Scientist: The surface this nanobody covers is a helix and its neighboring loops on a DUF302 domain-containing protein from Burkholderiaceae.

The target is: MTTQPEPSAAPPSTALTLPSRHDFQTTVIRLKEALAASGITLFADIDQAAAAREAGMALRPTRLFLFGNPKAGTPVMVANPLAALELPLRAVIWEDDEHAVHLTYHDVTKTLGGVYRVDPSIYAPLSRMPGLLQRIVDED

The starting nanobody is: QLQLVESGGGLVQAGGSLRLSCTASGSLKREGWFRQGPGKEREFVAVIRIEDGIEYYVDSVKGRFTISRDNAKNTLYLQMNSLKSEDTAVYYCAAQPVSNKRRFYWGKGTRVTVSS

Here is the predicted structure of the unmutated complex.
């Protein structure tokens, strides 16, 4: 009898997930090496599993990294101050229940370009991140 | 076959120092130290990339711990200064052989206890 519509589908996810060929700790170290070699500042390294444990809860290995370069990010925030919710860039290295390791990050074209409507010429320096992140999870 | 043998653990008073060593066999890409404190997961402490000697440290030990390697003896060291009770843990030597750069292999560990 009821014809209530189903809830609208959520917008497509902006997240991209890369499978890592390396174990968890190697993936973390490779990320730190790649950021340092590229002159990218690591602003935060948040061990979410450790934080859960301190709160008396369990979470599989999960680390959140905030990283960036003010020279690349500042023009984006000048163009749209709300884009500061997406900067500095972030990536999560996490382990699933089969112990496979993944790296997840947001696609800047969909977030900065799509959601925040920043011109691609302004966020172009950030568009190099997918290649760097792919190399972290790939073989040498 | 990769074999990792740690030594140098012990009991030390806060503010003191210890030097850990690890002998390893084989050709390595990375070698380092991890630790597991009471009730905690194993955590990264320091690692050295063998080809260029670049060192990485967890923030909590920067300025206090120094990783180094004697390549002729295939021996890795961790100099731990200004020790704190929070540094109490089992310390594991870890290495990545050039034949398998995708994971760390672990030693059996050496206990470090820092008393106040």
């Amino acid at each position: 009898m009821t014809t209530q519509p189903e809830p609208s589908a959520a917008p497509p996810s902006t997240a991209l997930t890369l499978p890592s060929r390396h174990d968890f700790q190697t993936t973390v170290i490779r990320l730190k090496e790649a950021l340092a070699a590229s002159g990218i500042t690591l602003f935060a390294d948040i061990d979410q599993a450790a934080a859960a444990r301190e709160a008396g809860m369990a979470l599989r290995p999960t680390r959140l990294f905030l990283f960036g370069n003010p020279k690349a990010g500042t023009p984006v925030m000048v163009a749209n101050p709300l884009a500061a919710l997406e900067l500095p860039l972030r990536a999560v290295i996490w382990e699933d229940d089969e112990h496979a390791v993944h790296l997840t990050y947001h696609d800047v074209t969909k977030t900065l370009g799509g959601v925040y409507r920043v011109d691609p010429s302004i966020y172009a320096p950030l568009s190099r991140m997918p290649g760097l992140l792919q190399r972290i999870v790939d073989e040498d | 076959q990769l074999q990792l043998v740690e030594s140098g653990g012990g009991l030390v008073q806060a503010g003191g120092s210890l030097r850990l060593s690890c002998t390893a066999s084989g050709s390595l890409k990375r070698e380092g130290w991890f630790r597991q404190g009471p009730g905690k997961e194993r955590e990264f402490v320091a690692v050295i990339r063998i080809e260029d000697g670049i060192e990485y440290y967890v923030d909590s030990v920067k300025g206090r711990f120094t990783i180094s390697r004697d390549n002729a003896k295939n021996t890795l060291y961790l100099q731990m200064n200004s020790l704190k009770s929070e540094d109490t843990a089992v310390y594991y030597c870890a290495a990545q052989p050039v034949s398998n750069k995708r994971r760390f292999y672990w030693g059996k560990g050496t206990r470090v206890t820092v008393s106040s």

Colleague: Every structure and outcome here comes from computational prediction, not from an assay. Numbering runs sequentially along each chain, without an antibody scheme.

Scientist: Binder Asp52 has no steady contact, while Phe104 rests against target Gln25, Thr26 and Ile29 and makes a backbone hydrogen bond to Asp23. Should D52N with F104Y bind better or worse?

Colleague: Worse; predicted binding drops. The variant has no reliable placement, and either mutation could be responsible.

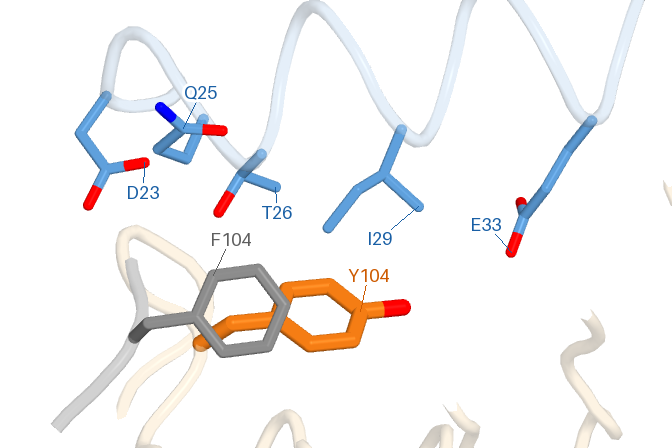
F104Y near target Asp23, Gln25, Thr26, Ile29 and Glu33, with the old side chain gray, the new orange and target residues blue. In every panel, a dashed line is a polar contact in that particular model; a bond that most other predictions lack is treated as absent in the text.

Scientist: Is F104Y alone, replacing that same ring, likely to make the binder stickier?

Colleague: No, likely less sticky. Placement is again uncertain, so the added hydroxyl is enough to hurt the starting design.

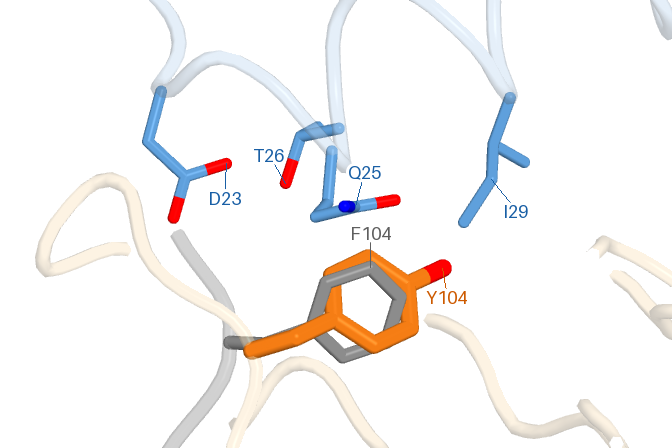
F104Y with target Asp23, Gln25, Thr26 and Ile29.

Scientist: Binder Arg49 forms a salt bridge with target Glu33. Tell me whether R49K affects binding.

Colleague: It isn't predicted to. Lysine only grazes Glu33, and binder Val47 leaves target Ile29, suggesting that neither contact is essential.

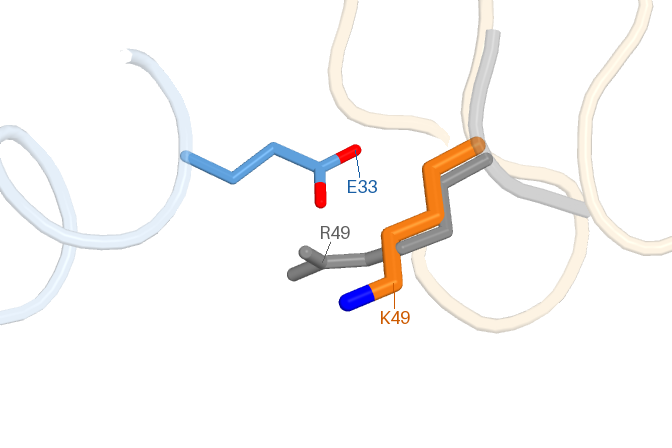
R49K beside target Glu33.

Scientist: Binder Arg102 lies against target Arg21 and His22, pairs with Glu139 and bonds backbone to backbone with Asp23, which binder Arg103 also touches. Does R102K with R103S enhance binding?

Colleague: No, predicted binding is essentially unaltered. Lys102 keeps Arg21 and the backbone bond, adding another to target Thr26, while Ser103 hydrogen-bonds to Asp23. These may offset the lost salt bridge.

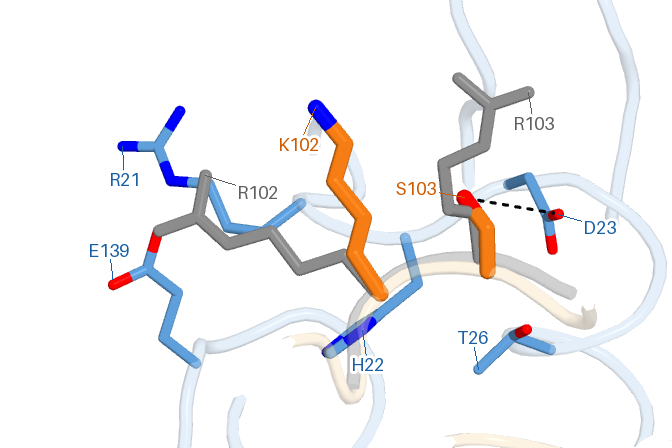
R102K and R103S with target Arg21, His22, Asp23, Thr26 and Glu139.

Scientist: Does R103N, at that contact with target Asp23, gain or lose affinity?

Colleague: It loses predicted affinity and finds no dependable pose. Removing a positive charge near aspartate can't be the whole explanation, since serine is tolerated alongside R102K.

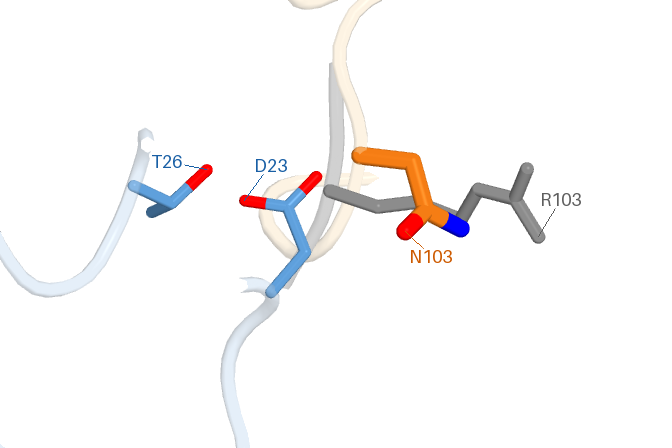
R103N near target Asp23 and Thr26.

Scientist: Binder Lys101 forms a salt bridge with target Asp140. Should K101N bind better or worse?

Colleague: Better; modelled binding improves, making this the running best. Asparagine hydrogen-bonds to Asp140, so a shorter, neutral side chain may fit this loop more comfortably.

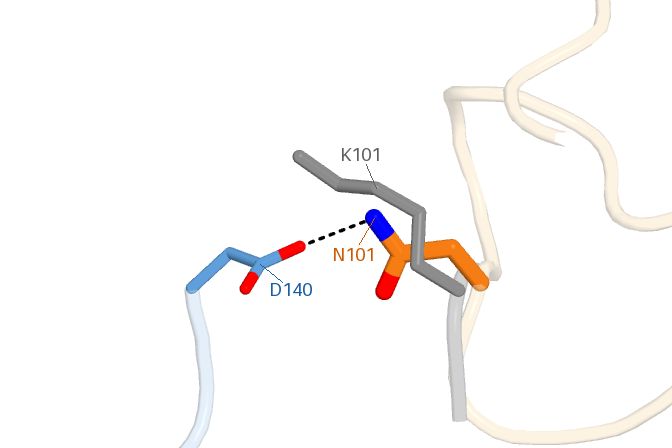
K101N beside target Asp140.

Scientist: Binder Glu31 has no consistent partner, and Arg103 touches target Asp23. Is E31M with R103Y likely to be stickier?

Colleague: No, likely less sticky. Met31 finds no partner either, and Tyr103 still touches Asp23. An aromatic ring may suit that acidic neighbor less well, but the mutations aren't separated here.

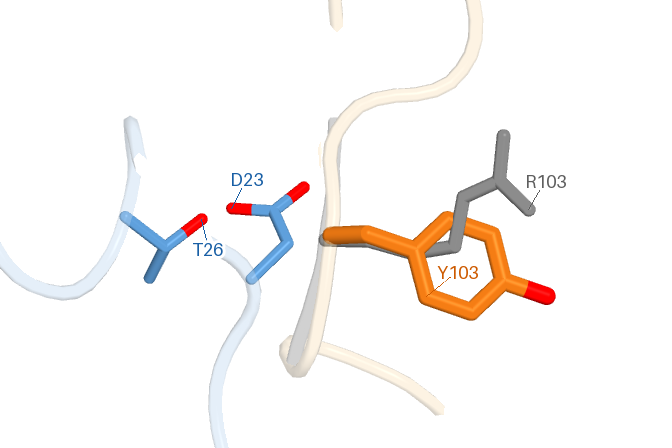
R103Y near target Asp23 and Thr26.

Scientist: With Asn101 in place, binder Phe104 touches just target Ile29. Tell me whether F104Y affects binding here.

Colleague: It seems to: predicted binding improves, and the mutation is kept. Tyr104 lies against target Thr26 and Ile29, makes a backbone hydrogen bond to Thr26 and hydrogen-bonds to Glu33. The pose shifts, moving binder Phe34 from target Gln25 to Ile29, binder Phe44 from Ile29 to Lys32, and binder Glu41 from Arg53 to a salt bridge with Arg63. The same mutation hurts the starting design, so K101N may permit a pose in which the hydroxyl finds a partner.

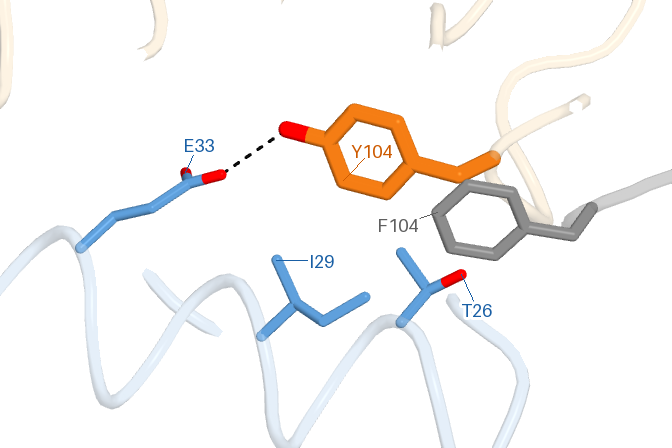
F104Y with target Thr26, Ile29 and Glu33.

Scientist: Binder Ile50 lacks a stable contact, while Gln96 now hydrogen-bonds to target His22 and Arg30. Does I50L with Q96I enhance binding?

Colleague: Yes, computed binding is enhanced, and both carry forward. Leu50 has no stable contact, and Ile96 only brushes target His22, Thr26 and Arg30. Binder Arg30 and Tyr104 settle against target Arg30, and binder Phe44 trades Lys32 for Ala37. The benefit may be indirect repacking, with neither mutation individually credited.

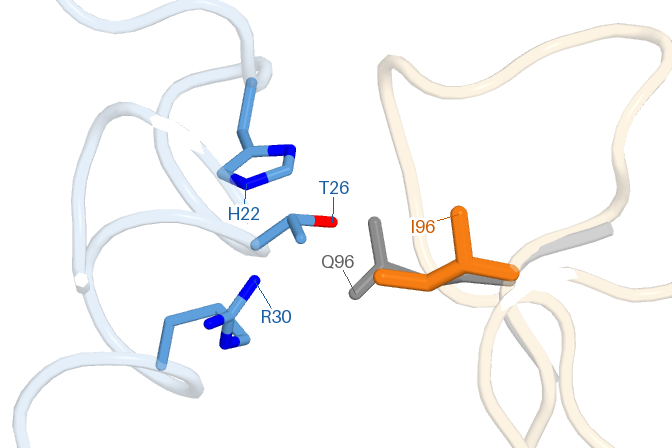
Q96I near target His22, Thr26 and Arg30.

Scientist: Binder Glu31 still has no steady partner. Does E31M alone gain or lose affinity?

Colleague: Neither, by prediction, so it isn't kept. Methionine makes no lasting contact, although contacts elsewhere rearrange. That points toward R103Y in the earlier pair, albeit in a different background.

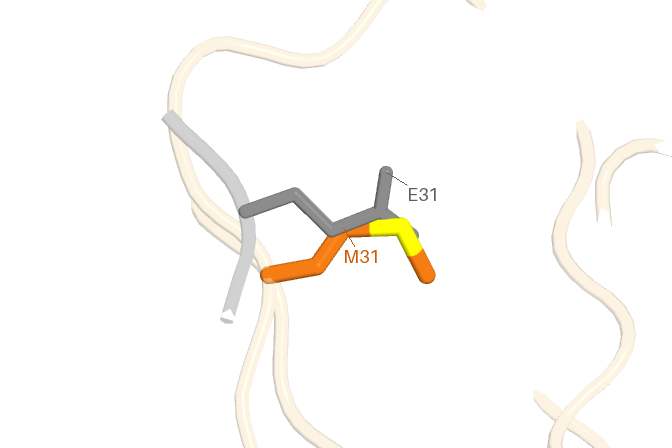
E31M, with no target residue close enough to draw.

Scientist: Binder Glu51 sits near the similarly charged target Asp140, and Asn101 makes a backbone hydrogen bond to target His22. Should E51S with N101T bind better or worse?

Colleague: Better; predicted binding improves, giving a new running best. Ser51 scarcely reaches Asp140, Thr101 keeps the backbone bond, and binder Arg103 gains a salt bridge with target Asp23, though the packing gained with I50L and Q96I disappears. Relief of charge repulsion is plausible, but threonine could contribute too.

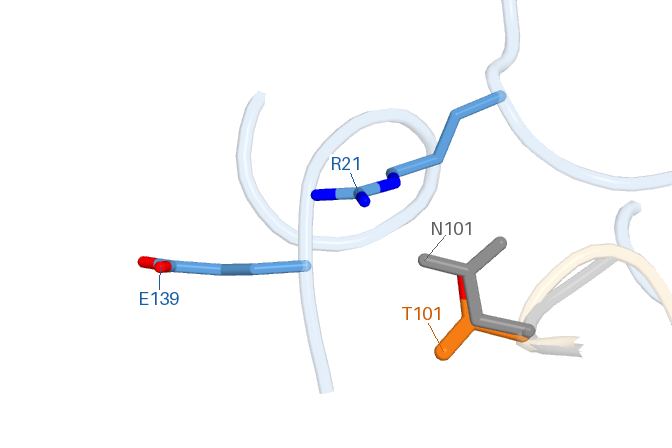
N101T near target Arg21 and Glu139.

Scientist: Binder Arg30, though close to the target's own Arg30, forms a salt bridge with Glu33 and hydrogen-bonds to the backbone of Asp140. Binder Arg49 also leans on Asp140. Is R30Y with R49K likely to be stickier?

Colleague: No, likely far less sticky, with no trustworthy pose. Tyrosine cannot supply that salt bridge, which may explain the loss.

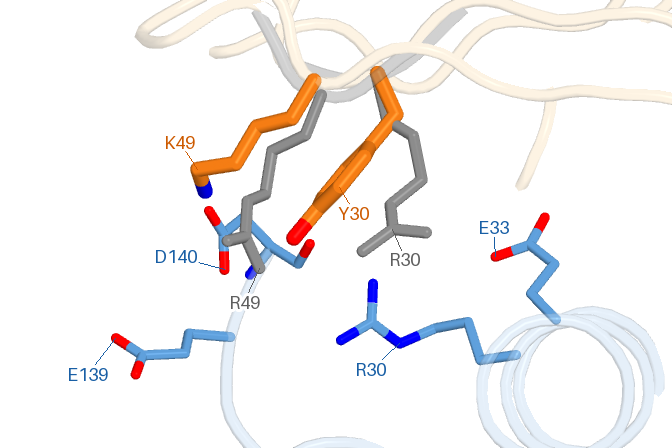
R30Y and R49K laid onto the earlier pose, with target Arg30, Glu33, Glu139 and Asp140.

Scientist: Binder Tyr104 engages target Thr26, Ile29 and Glu33. Tell me whether Y104N affects binding.

Colleague: It seems to: modelled binding weakens sharply, and placement becomes uncertain. Asparagine can hydrogen-bond, but probably lacks the reach and broad surface to cover this helix.

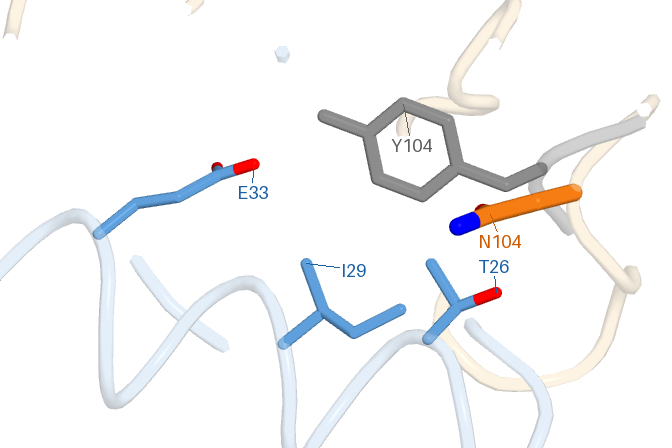
Y104N laid onto the earlier pose, with target Thr26, Ile29 and Glu33.

Scientist: Binder Arg49 rests on target Asp140. Does R49K alone enhance binding now?

Colleague: No, predicted binding is essentially unaltered, so arginine stays. Lysine hardly meets Asp140, suggesting that this contact is dispensable and that R30Y drives the paired variant's loss.

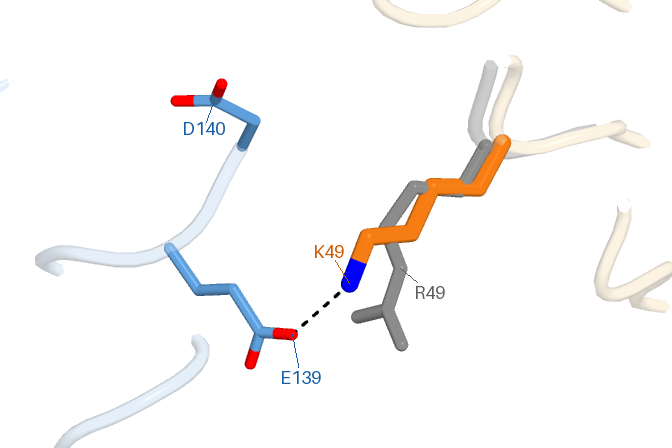
R49K near target Glu139 and Asp140.

Scientist: Binder Arg30 links target Glu33 and Asp140. Does R30N gain or lose affinity?

Colleague: It loses a great deal of predicted affinity, and no convincing pose emerges. Like tyrosine, asparagine is neutral, so arginine's charge and reach probably matter.

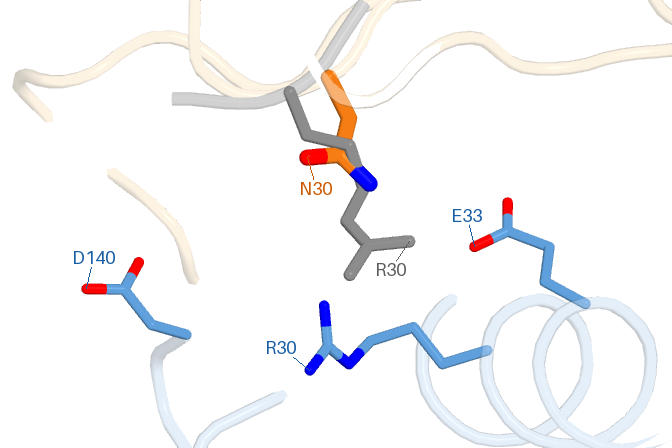
R30N near target Arg30, Glu33 and Asp140.

Scientist: Y104R replaces the binder ring that contacts target Thr26, Ile29 and Glu33. Should it bind better or worse?

Colleague: Far worse; expected binding drops steeply, with no settled pose. Arginine could in principle pair with Glu33, but it sacrifices aromatic packing and may be repelled by target Arg30.

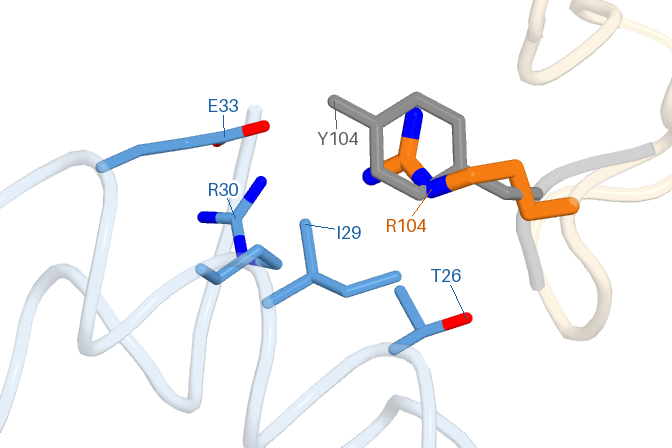
Y104R laid onto the earlier pose, with target Thr26, Ile29, Arg30 and Glu33.

Scientist: Which design is best overall?

Colleague: The one carrying I50L, E51S, Q96I, K101T and F104Y. It has a confidently modelled interface and is predicted to bind far better than the start.

Its sequence is: QLQLVESGGGLVQAGGSLRLSCTASGSLKREGWFRQGPGKEREFVAVIRLSDGIEYYVDSVKGRFTISRDNAKNTLYLQMNSLKSEDTAVYYCAAIPVSNTRRYYWGKGTRVTVSS

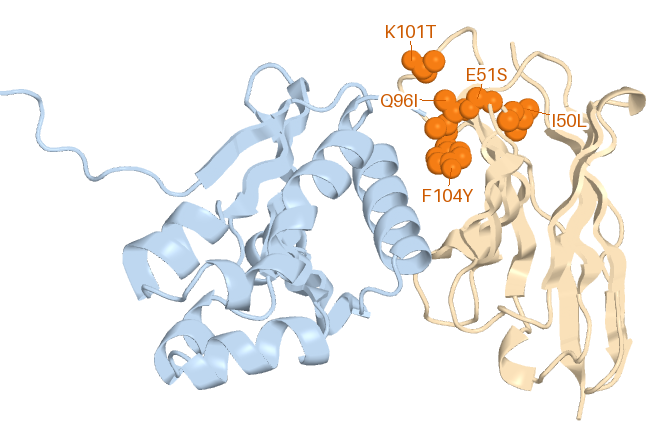
The final complex, with the target pale blue, the binder pale orange and side chains that differ from the start as orange spheres.

Scientist: What does this target want from a binder?

Colleague: The predictions favor two binder anchors: arginine at 30, linking target Glu33 and Asp140, and tyrosine at 104, covering Thr26 and Ile29 while bonding to Glu33. Tyrosine helps only after Lys101 is replaced, and a small, neutral polar residue is favored at 101. Binder Phe34, Phe44, Val47, Tyr56 and Trp106 also cover the helix, though their preferences are untested.

At target Asp23, binder position 102 supplies a backbone bond with either arginine or lysine, and Arg103 supplies a salt bridge. Leu50, Ser51 and Ile96 are favored only as members of paired mutations, while position 49 accepts arginine or lysine.

The predictions argue against asparagine or tyrosine at 30, losing the ring at 104, and asparagine or probably tyrosine at 103. More tentatively, they favor keeping an acidic side chain out of position 51, next to target Asp140.